# Redesigning a minibinder against a Streptococcus sobrinus GFA family protein

The surface this binder covers is an exposed strand and its neighbouring loops on a GFA family protein from Streptococcus sobrinus. It offers open backbone, an arginine and an aromatic patch.

Target: MEKIYKGSCHCGQVTYQVLLDFTNGTQRCNCTYCTKTRNWSIRTTPDKFRLLQGADALSDYQGSTHKIFCRFCGTNLYYYGNIPEMGGEFLTIRVNTLD

Starting binder, 87 residues: QVRFLVKFLNKISEYKMREFEYKLRREFPNLIIIQNILYDPDYGVTGVNGPFIHSQPDDDVTPKELREAIEKFARKIGARFEIEELQ

Predicted structure:
């Protein structure tokens, strides 16, 4: 069952809205990026995500995915990518950034 | 790249899941293991389900080797399980 959630960075300059369904679970990966940033996340798609404010505060740490964080307070907010063999575009929310 | 989806059929504690992951990573140091954390926004974490496991590109890992190791270590932590190789 999808519900609307809001999220934000620690300093409040970035806010977003997203449709999420927690019944399918959340993810924790053991790769070094996820270990070092303590990534705990939930997968969705870009069409279910809306940035409300703070586009100018966002920075992109681009590796295999676009890892989006607030450049002022350092909060890791979400990451996105496109993996055609796994269904194409995806967007993954850091659960700790939900209000 | 070798990819497996593992489903645990009985309850596995987070402690046992860590033991399983540790033993697999000792034999296959470059594995990516993604745990499925069951979460209820009202109550928090309610459990851990079986993981998605894959090797890295160019890793010298065969499907047979990895499947056998997954099965061995899942049995050692007391899991009943199903395994699906993904393509």
């Amino acid at each position: 069952m999808e519900k609307i959630y809001k999220g934000s960075c620690h300093c409040g300059q970035v806010t977003y809205q997203v449709l999420l369904d927690f019944t399918n679970g959340t993810q924790r990966c053991n790769c070094t990026y996820c270990t070092k940033t303590r990534n705990w996340s939930i997968r969705t798609t870009p069409d279910k995500f809306r940035l409300l404010q703070g586009a100018d505060a966002l920075s992109d740490y681009q590796g295999s995915t676009h890892k989006i964080f607030c450049r002022f307070c350092g909060t890791n907010l979400y990451y996105y990518g496109n993996i055609p063999e796994m269904g194409g575009e995806f967007l993954t929310i850091r659960v700790n950034t939900l209000d | 790249q070798v990819r497996f989806l593992v489903k645990f059929l009985n309850k596995i504690s987070e402690y046992k899941m860590r033991e399983f992951e540790y033993k697999l990573r000792r034999e296959f140091p470059n594995l990516i293991i993604i745990q499925n954390i069951l979460y209820d926004p009202d109550y928090g974490v309610t459990g851990v389900n079986g993981p998605f496991i894959h090797s890295q590109p160019d890793d010298d890992v065969t499907p047979k080797e990895l499947r056998e190791a997954i099965e061995k270590f899942a049995r050692k932590i007391g899991a009943r399980f199903e395994i699906e190789e993904l393509q």

The binder lays its second strand alongside the target's Thr26 to Asn30, with its first helix nearby. Every structure and binding effect here is computed, so treat each as a plausible guess rather than a measurement. All mutations are in the binder, and each round is compared with the current lead, initially the starting design.

## Round 1: Ile33 to Gln, Tyr39 to Ile

Ile33 hydrogen-bonds through its backbone to the target's Asn30, while Tyr39 rests against the target's Phe22 and Trp40. What happens when both change?

Prediction: The pair weakens binding, and no reliable pose emerges. Glutamine favors strands less than isoleucine, and removing the ring may cost aromatic packing. Either could be responsible.

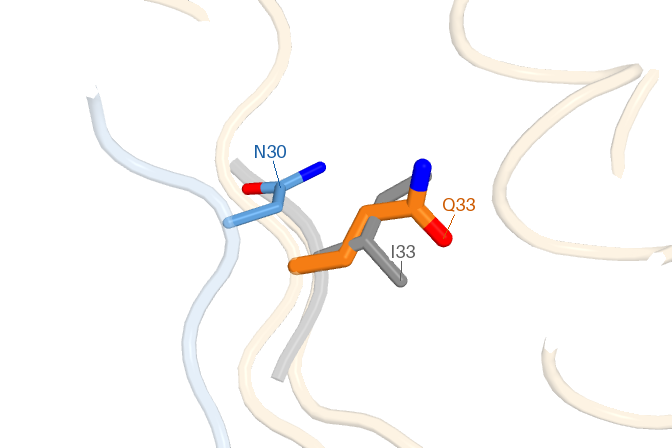
Ile33 to Gln beside the target's Asn30, with old side chains gray, new ones orange and target residues blue. The close-ups each come from a single predicted structure, whose polar contacts are dashed; a bond that most other predictions lack is treated as absent in the text.

## Round 2: Glu14 to Leu, Gln35 to Ile

Glu14 forms a salt bridge with the target's Arg28, which Gln35 hydrogen-bonds through both backbone and side chain. Can hydrophobic residues stand in?

Prediction: The swap is tolerated, with no clear gain, so the lead stays. Leu14 has no steady contact, but Ile35 keeps the backbone pairing and packs against Arg28. The binder's Asn36 also bonds to the backbone of the target's Thr26. These gains may offset the lost polar contacts.

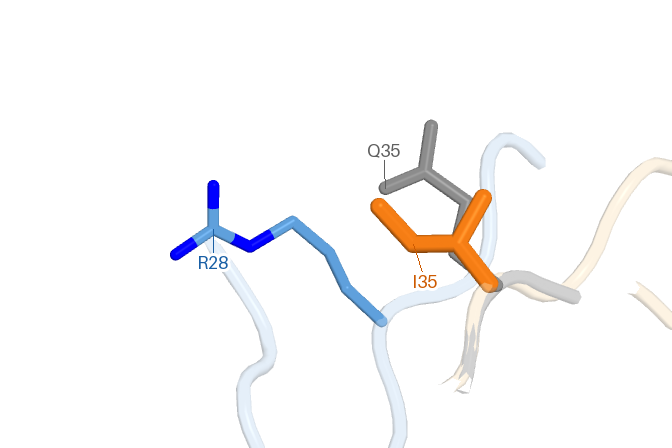
Gln35 to Ile beside the target's Arg28.

## Round 3: Arg25 to Met

Arg25, on the first helix, only grazes the target's Asn30. Does its charge matter?

Prediction: Computed binding goes up, and Met25 joins the current lead. It also just brushes Asn30, so contacts do not explain the gain. Removing a positive charge near the target's Arg28 might help.

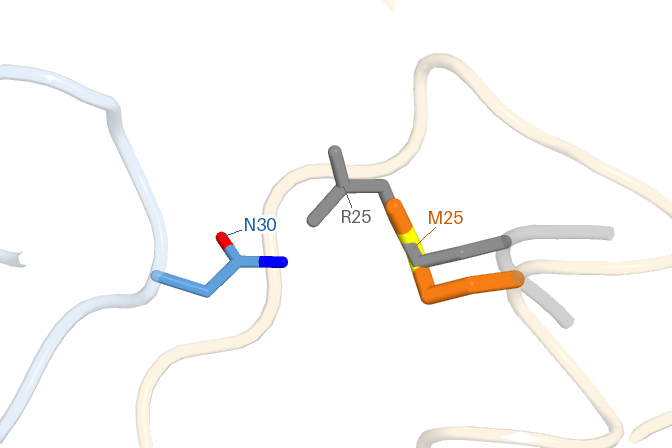
Arg25 to Met near the target's Asn30.

## Round 4: Ile33 to Leu

Ile33 holds the target's Asn30 through backbone hydrogen bonds. Will its isomer do the same job?

Prediction: The modelled interaction gets weaker, although Leu33 keeps those bonds and adds packing against Asn30. Isoleucine branches at the beta carbon, next to the backbone, and may support the strand better.

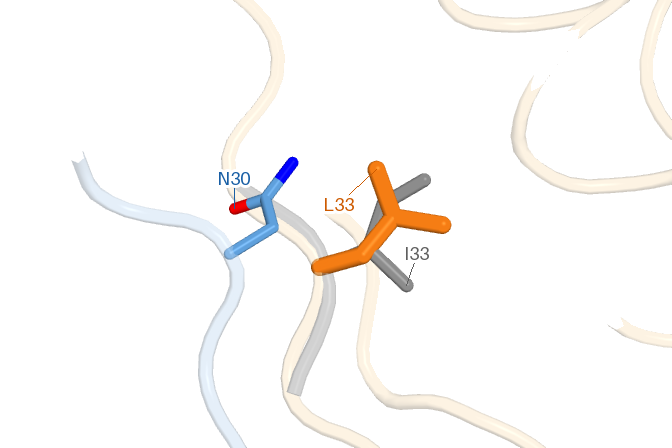
Ile33 to Leu beside the target's Asn30.

## Round 5: Gln35 to Asn

In the current lead, Gln35 pairs backbone to backbone with the target's Arg28. What does a shorter amide do?

Prediction: Shortening it is damaging, leaving no dependable pose. Asparagine is a poor strand former and may unsettle the pairing.

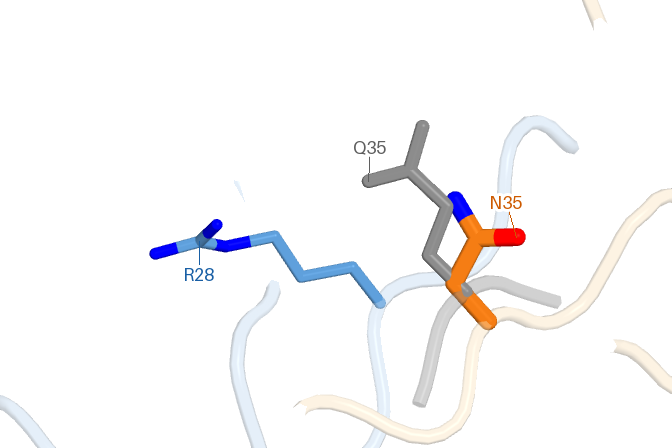
Gln35 to Asn beside the target's Arg28.

## Round 6: Arg18 to Glu, Thr46 to Gln

Neither Arg18, on the first helix, nor Thr46, on the third strand, steadily touches the target. Can they influence binding?

Prediction: Together the mutations are advantageous, and both are kept. Neither new residue makes steady contact. A more negative helix might suit the target's Arg28, but the two effects cannot be separated.

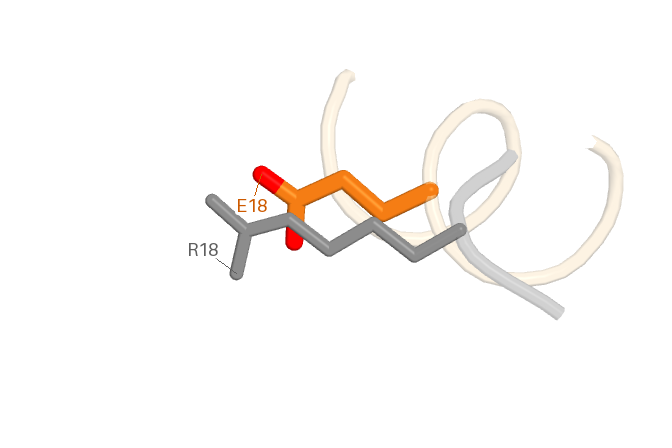
Arg18 to Glu, with no target residue near enough to draw.

## Round 7: Glu14 to Leu, Met17 to Ala, Asp60 to Asn

Glu14 is salt-bridged to the target's Arg28, while Met17 and the loop residue Asp60 have no lasting target contacts. How does this trio fare?

Prediction: The modelled interface improves, and all three enter the lead. Leu14 only skims Arg28, and Ala17 and Asn60 make no steady contact. Arg28 loses its packing with the binder's Ile37, but now packs against Glu18 and forms salt bridges with both Glu18 and Glu21. Those partners farther along the helix may hold it better.

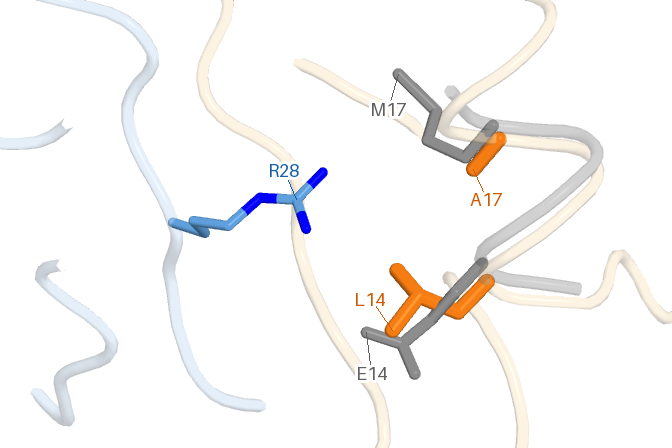
Glu14 to Leu and Met17 to Ala, with the target's Arg28.

## Round 8: Leu14 to Ala, Ile34 to Gln, Leu38 to Tyr

Ile34 packs against the target's Gln27 and Cys29. Leu14 and Leu38 lightly touch the target's Arg28 and Gly25, respectively. What follows from replacing these hydrophobic residues?

Prediction: Computed binding goes down sharply. Gln34 retains the packing partners, Ala14 loses contact, and Tyr38 grazes the target's Thr23. The binder's Glu18 loses its hold on Arg28, which may account for part of the drop.

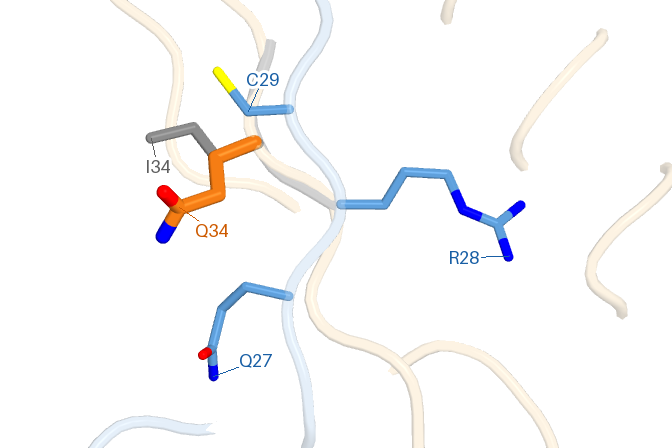
Ile34 to Gln with the target's Gln27, Arg28 and Cys29.

## Round 9: Gln35 to Ile, Pro63 to Ala

Gln35 shares backbone hydrogen bonding with the target's Arg28, and Pro63, on the second helix, has no steady contact. What do they yield when changed together?

Prediction: This combination weakens binding. Ile35 keeps the pairing and adds packing against Arg28, while Ala63 stays off the target. The contacts do not explain the loss, though the proline may help shape the binder.

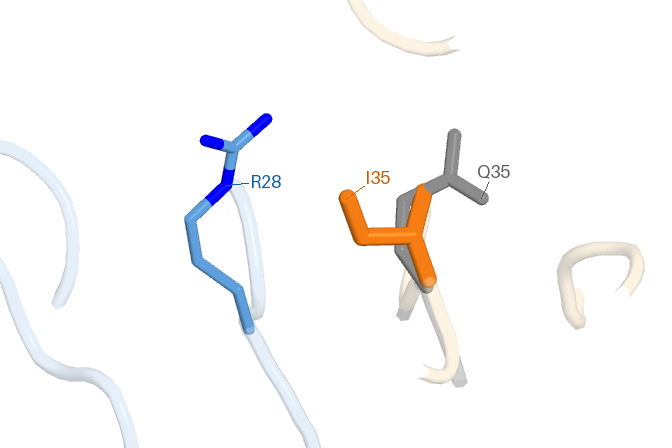
Gln35 to Ile next to the target's Arg28.

## Round 10: Leu31 to Lys, Ile33 to Lys

The binder's Leu31, in a loop, and Ile33 both use their backbones to bond with the target's Asn30. Is there room for lysines?

Prediction: They are severely damaging, and no trustworthy pose is found. Added positive charge near the target's Arg28 and poorer strand support are both possible causes.

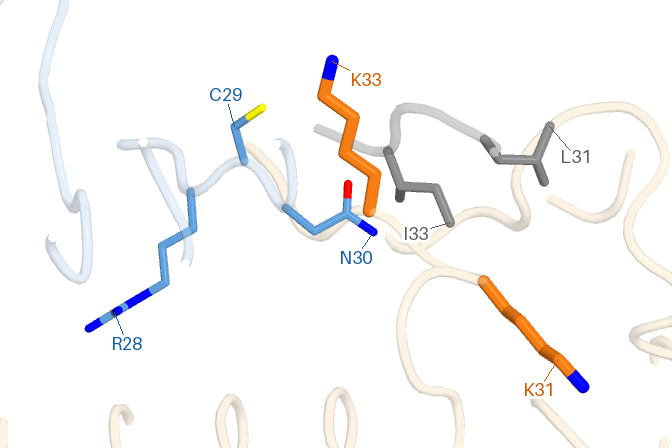
Leu31 to Lys and Ile33 to Lys, with the target's Arg28, Cys29 and Asn30.

## Round 11: Leu31 to Gln, Ile37 to His, Tyr39 to Leu

Leu31 bonds to the target's Asn30, Ile37 pairs with its Thr26, and Tyr39 lies against its Phe22 and Trp40. How do changes spread along the interface play out?

Prediction: The modelled interface deteriorates badly, with no convincing pose. Strand pairing and aromatic packing may both suffer, but no single mutation can be blamed.

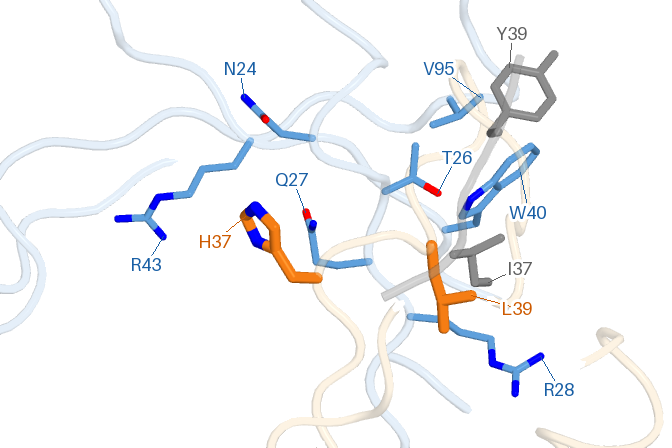
Ile37 to His and Tyr39 to Leu, laid onto the earlier design's pose, near target residues including Thr26, Arg28 and Trp40.

## Round 12: Glu18 to Asp, Gln35 to Glu, Tyr39 to Val

Glu18 packs and forms a salt bridge with the target's Arg28, whose backbone pairs with Gln35. Tyr39 meets the target's Phe22 and Trp40. What comes of rearranged acids and a smaller hydrophobic residue?

Prediction: The modelled interaction gets much weaker. Asp18 keeps the salt bridge but not the packing, and Glu35 makes only the backbone pairing. Val39 touches the target's Thr26 and Trp40 but misses Phe22. Shorter side chains at 18 and 39 plausibly leave the interface underfilled.

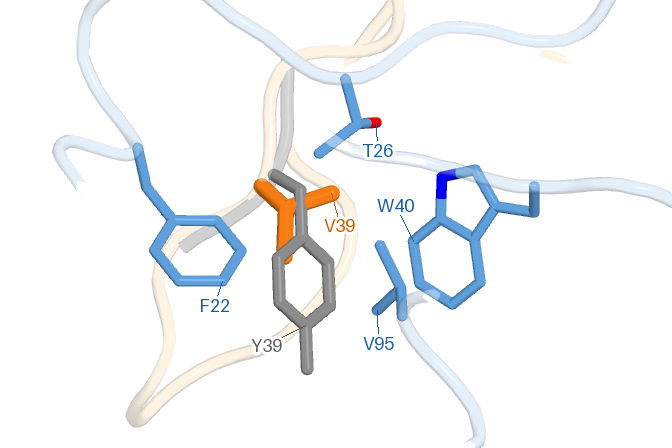
Tyr39 to Val with the target's Phe22, Thr26, Trp40 and Val95.

## Round 13: Leu31 to Gly, Gln35 to Trp, Tyr39 to Met

Leu31 and Gln35 use their backbones to hold the target's Asn30 and Arg28, and Tyr39 covers the aromatic patch. Can the interface absorb these size changes?

Prediction: Computed binding falls steeply, and the pose becomes uncertain. Glycine may loosen the loop, tryptophan may crowd the strand, and methionine has no ring to offer the patch.

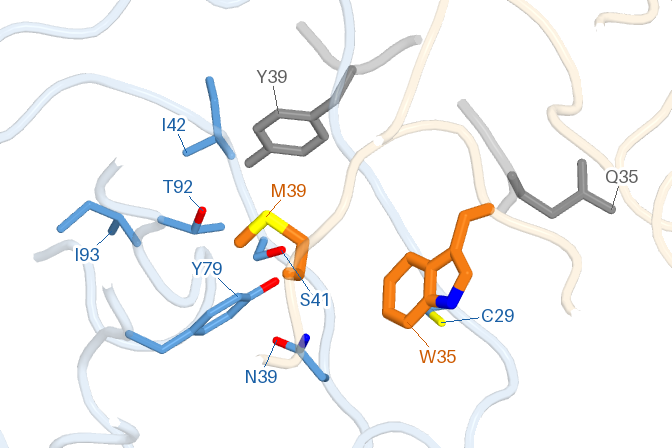
Gln35 to Trp and Tyr39 to Met, laid onto the earlier design's pose, near target residues including Cys29, Ile42 and Tyr79.

## Round 14: Glu21 to Leu

Glu21 shares the target's Arg28 with Glu18 through a salt bridge. Is one glutamate enough?

Prediction: The mutation weakens binding. Leu21 has no steady contact. The binder's Ile37 regains packing against Arg28, but Glu18 loses its own, and Ile32 slips off the target's Cys31. Glu21 probably helps position the arginine.

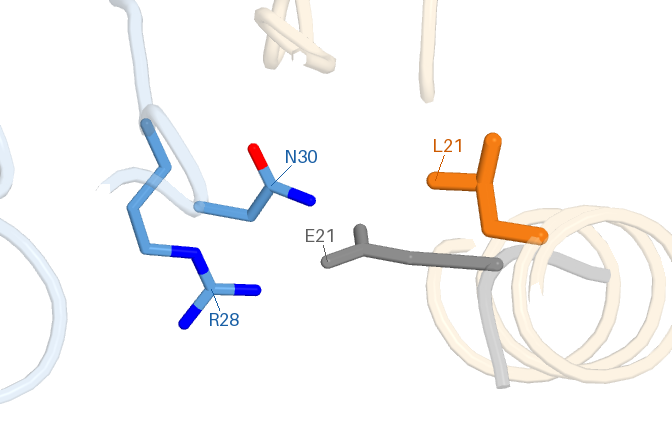
Glu21 to Leu near the target's Arg28 and Asn30.

## Round 15: Ile34 to Val, Asn36 to Phe

Ile34 sits against the target's Gln27 and Cys29, while Asn36 lightly brushes the target from Asn24 to Gln27. What does redistributing bulk do?

Prediction: The modelled interface deteriorates. Val34 keeps the same partners, and Phe36 packs against Gln27. Valine may fill the space less well, or this polar stretch may prefer a side chain that can hydrogen-bond.

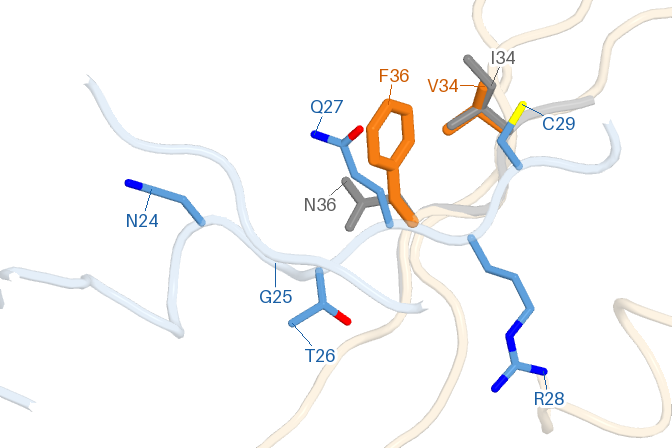
Ile34 to Val and Asn36 to Phe along the target's Asn24 to Cys29.

## Round 16: Lys7 to Arg, Gln35 to Ile, Pro51 to Ala

Gln35 pairs with the backbone of the target's Arg28. Lys7 and Pro51, on the first and third strands, make no steady contact. How does this set perform?

Prediction: It strengthens binding, and all three are kept. Ile35 preserves the pairing and packs against Arg28, while Arg7 and Ala51 stay off the target. The binder's Met25 now packs against the target's Asn30, and Asn36 hydrogen-bonds to its Gln27. Ile35 brought no net gain in earlier combinations, so its companions may matter, perhaps through Ala51 regularizing its strand.

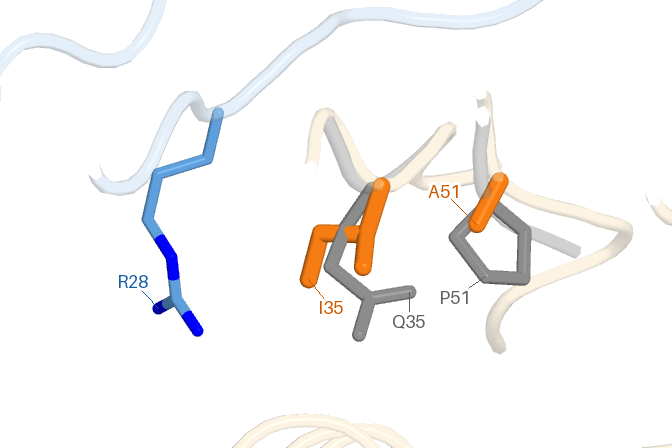
Gln35 to Ile and Pro51 to Ala, with the target's Arg28.

## The final design

The best design combines rounds 3, 6, 7 and 16. Its modelled pose is confident, and it is predicted to bind far better than the start.

Final binder: QVRFLVRFLNKISLYKAEEFEYKLMREFPNLIIIINILYDPDYGVQGVNGAFIHSQPDDNVTPKELREAIEKFARKIGARFEIEELQ

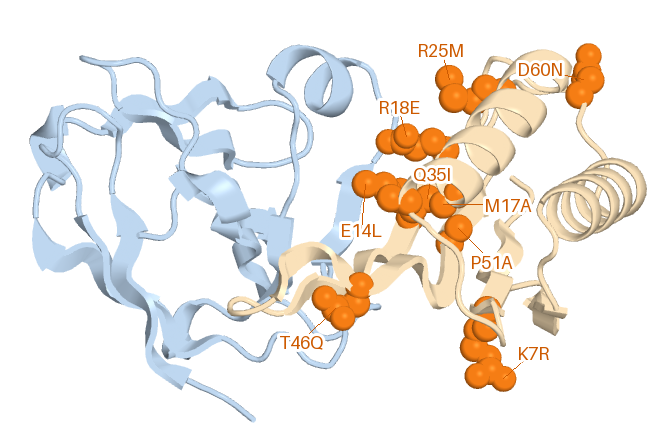
The final complex, with the target pale blue, the binder pale orange and side chains changed from the start as orange spheres.

## What this target wants

The predictions favor an edge strand whose residues 33, 35 and 37 pair with the target's Asn30, Arg28 and Thr26. Isoleucine suits position 33 better than leucine does, and the best design also has it at 35 and 37. The binder's Ile32 and Ile34 pack against the target's Cys31, Gln27 and Cys29, while polar Asn36 bonds to its Asn24 and Gln27.

On the helix, the predictions favor glutamates at 18 and 21 to hold the target's Arg28, and neutral methionine at 25 against its Asn30. At the strand's far end, the binder's Tyr39 covers the target's Phe22, Trp40 and Val95, and Pro41 meets its Tyr5 and Phe22.

The models argue against asparagine at 35, leucine at 21 or 33, and the lysine pair at 31 and 33. Every variant replacing Tyr39, Leu31 or Ile34 also loses predicted binding, though always alongside other mutations, so keeping those residues is the cautious choice.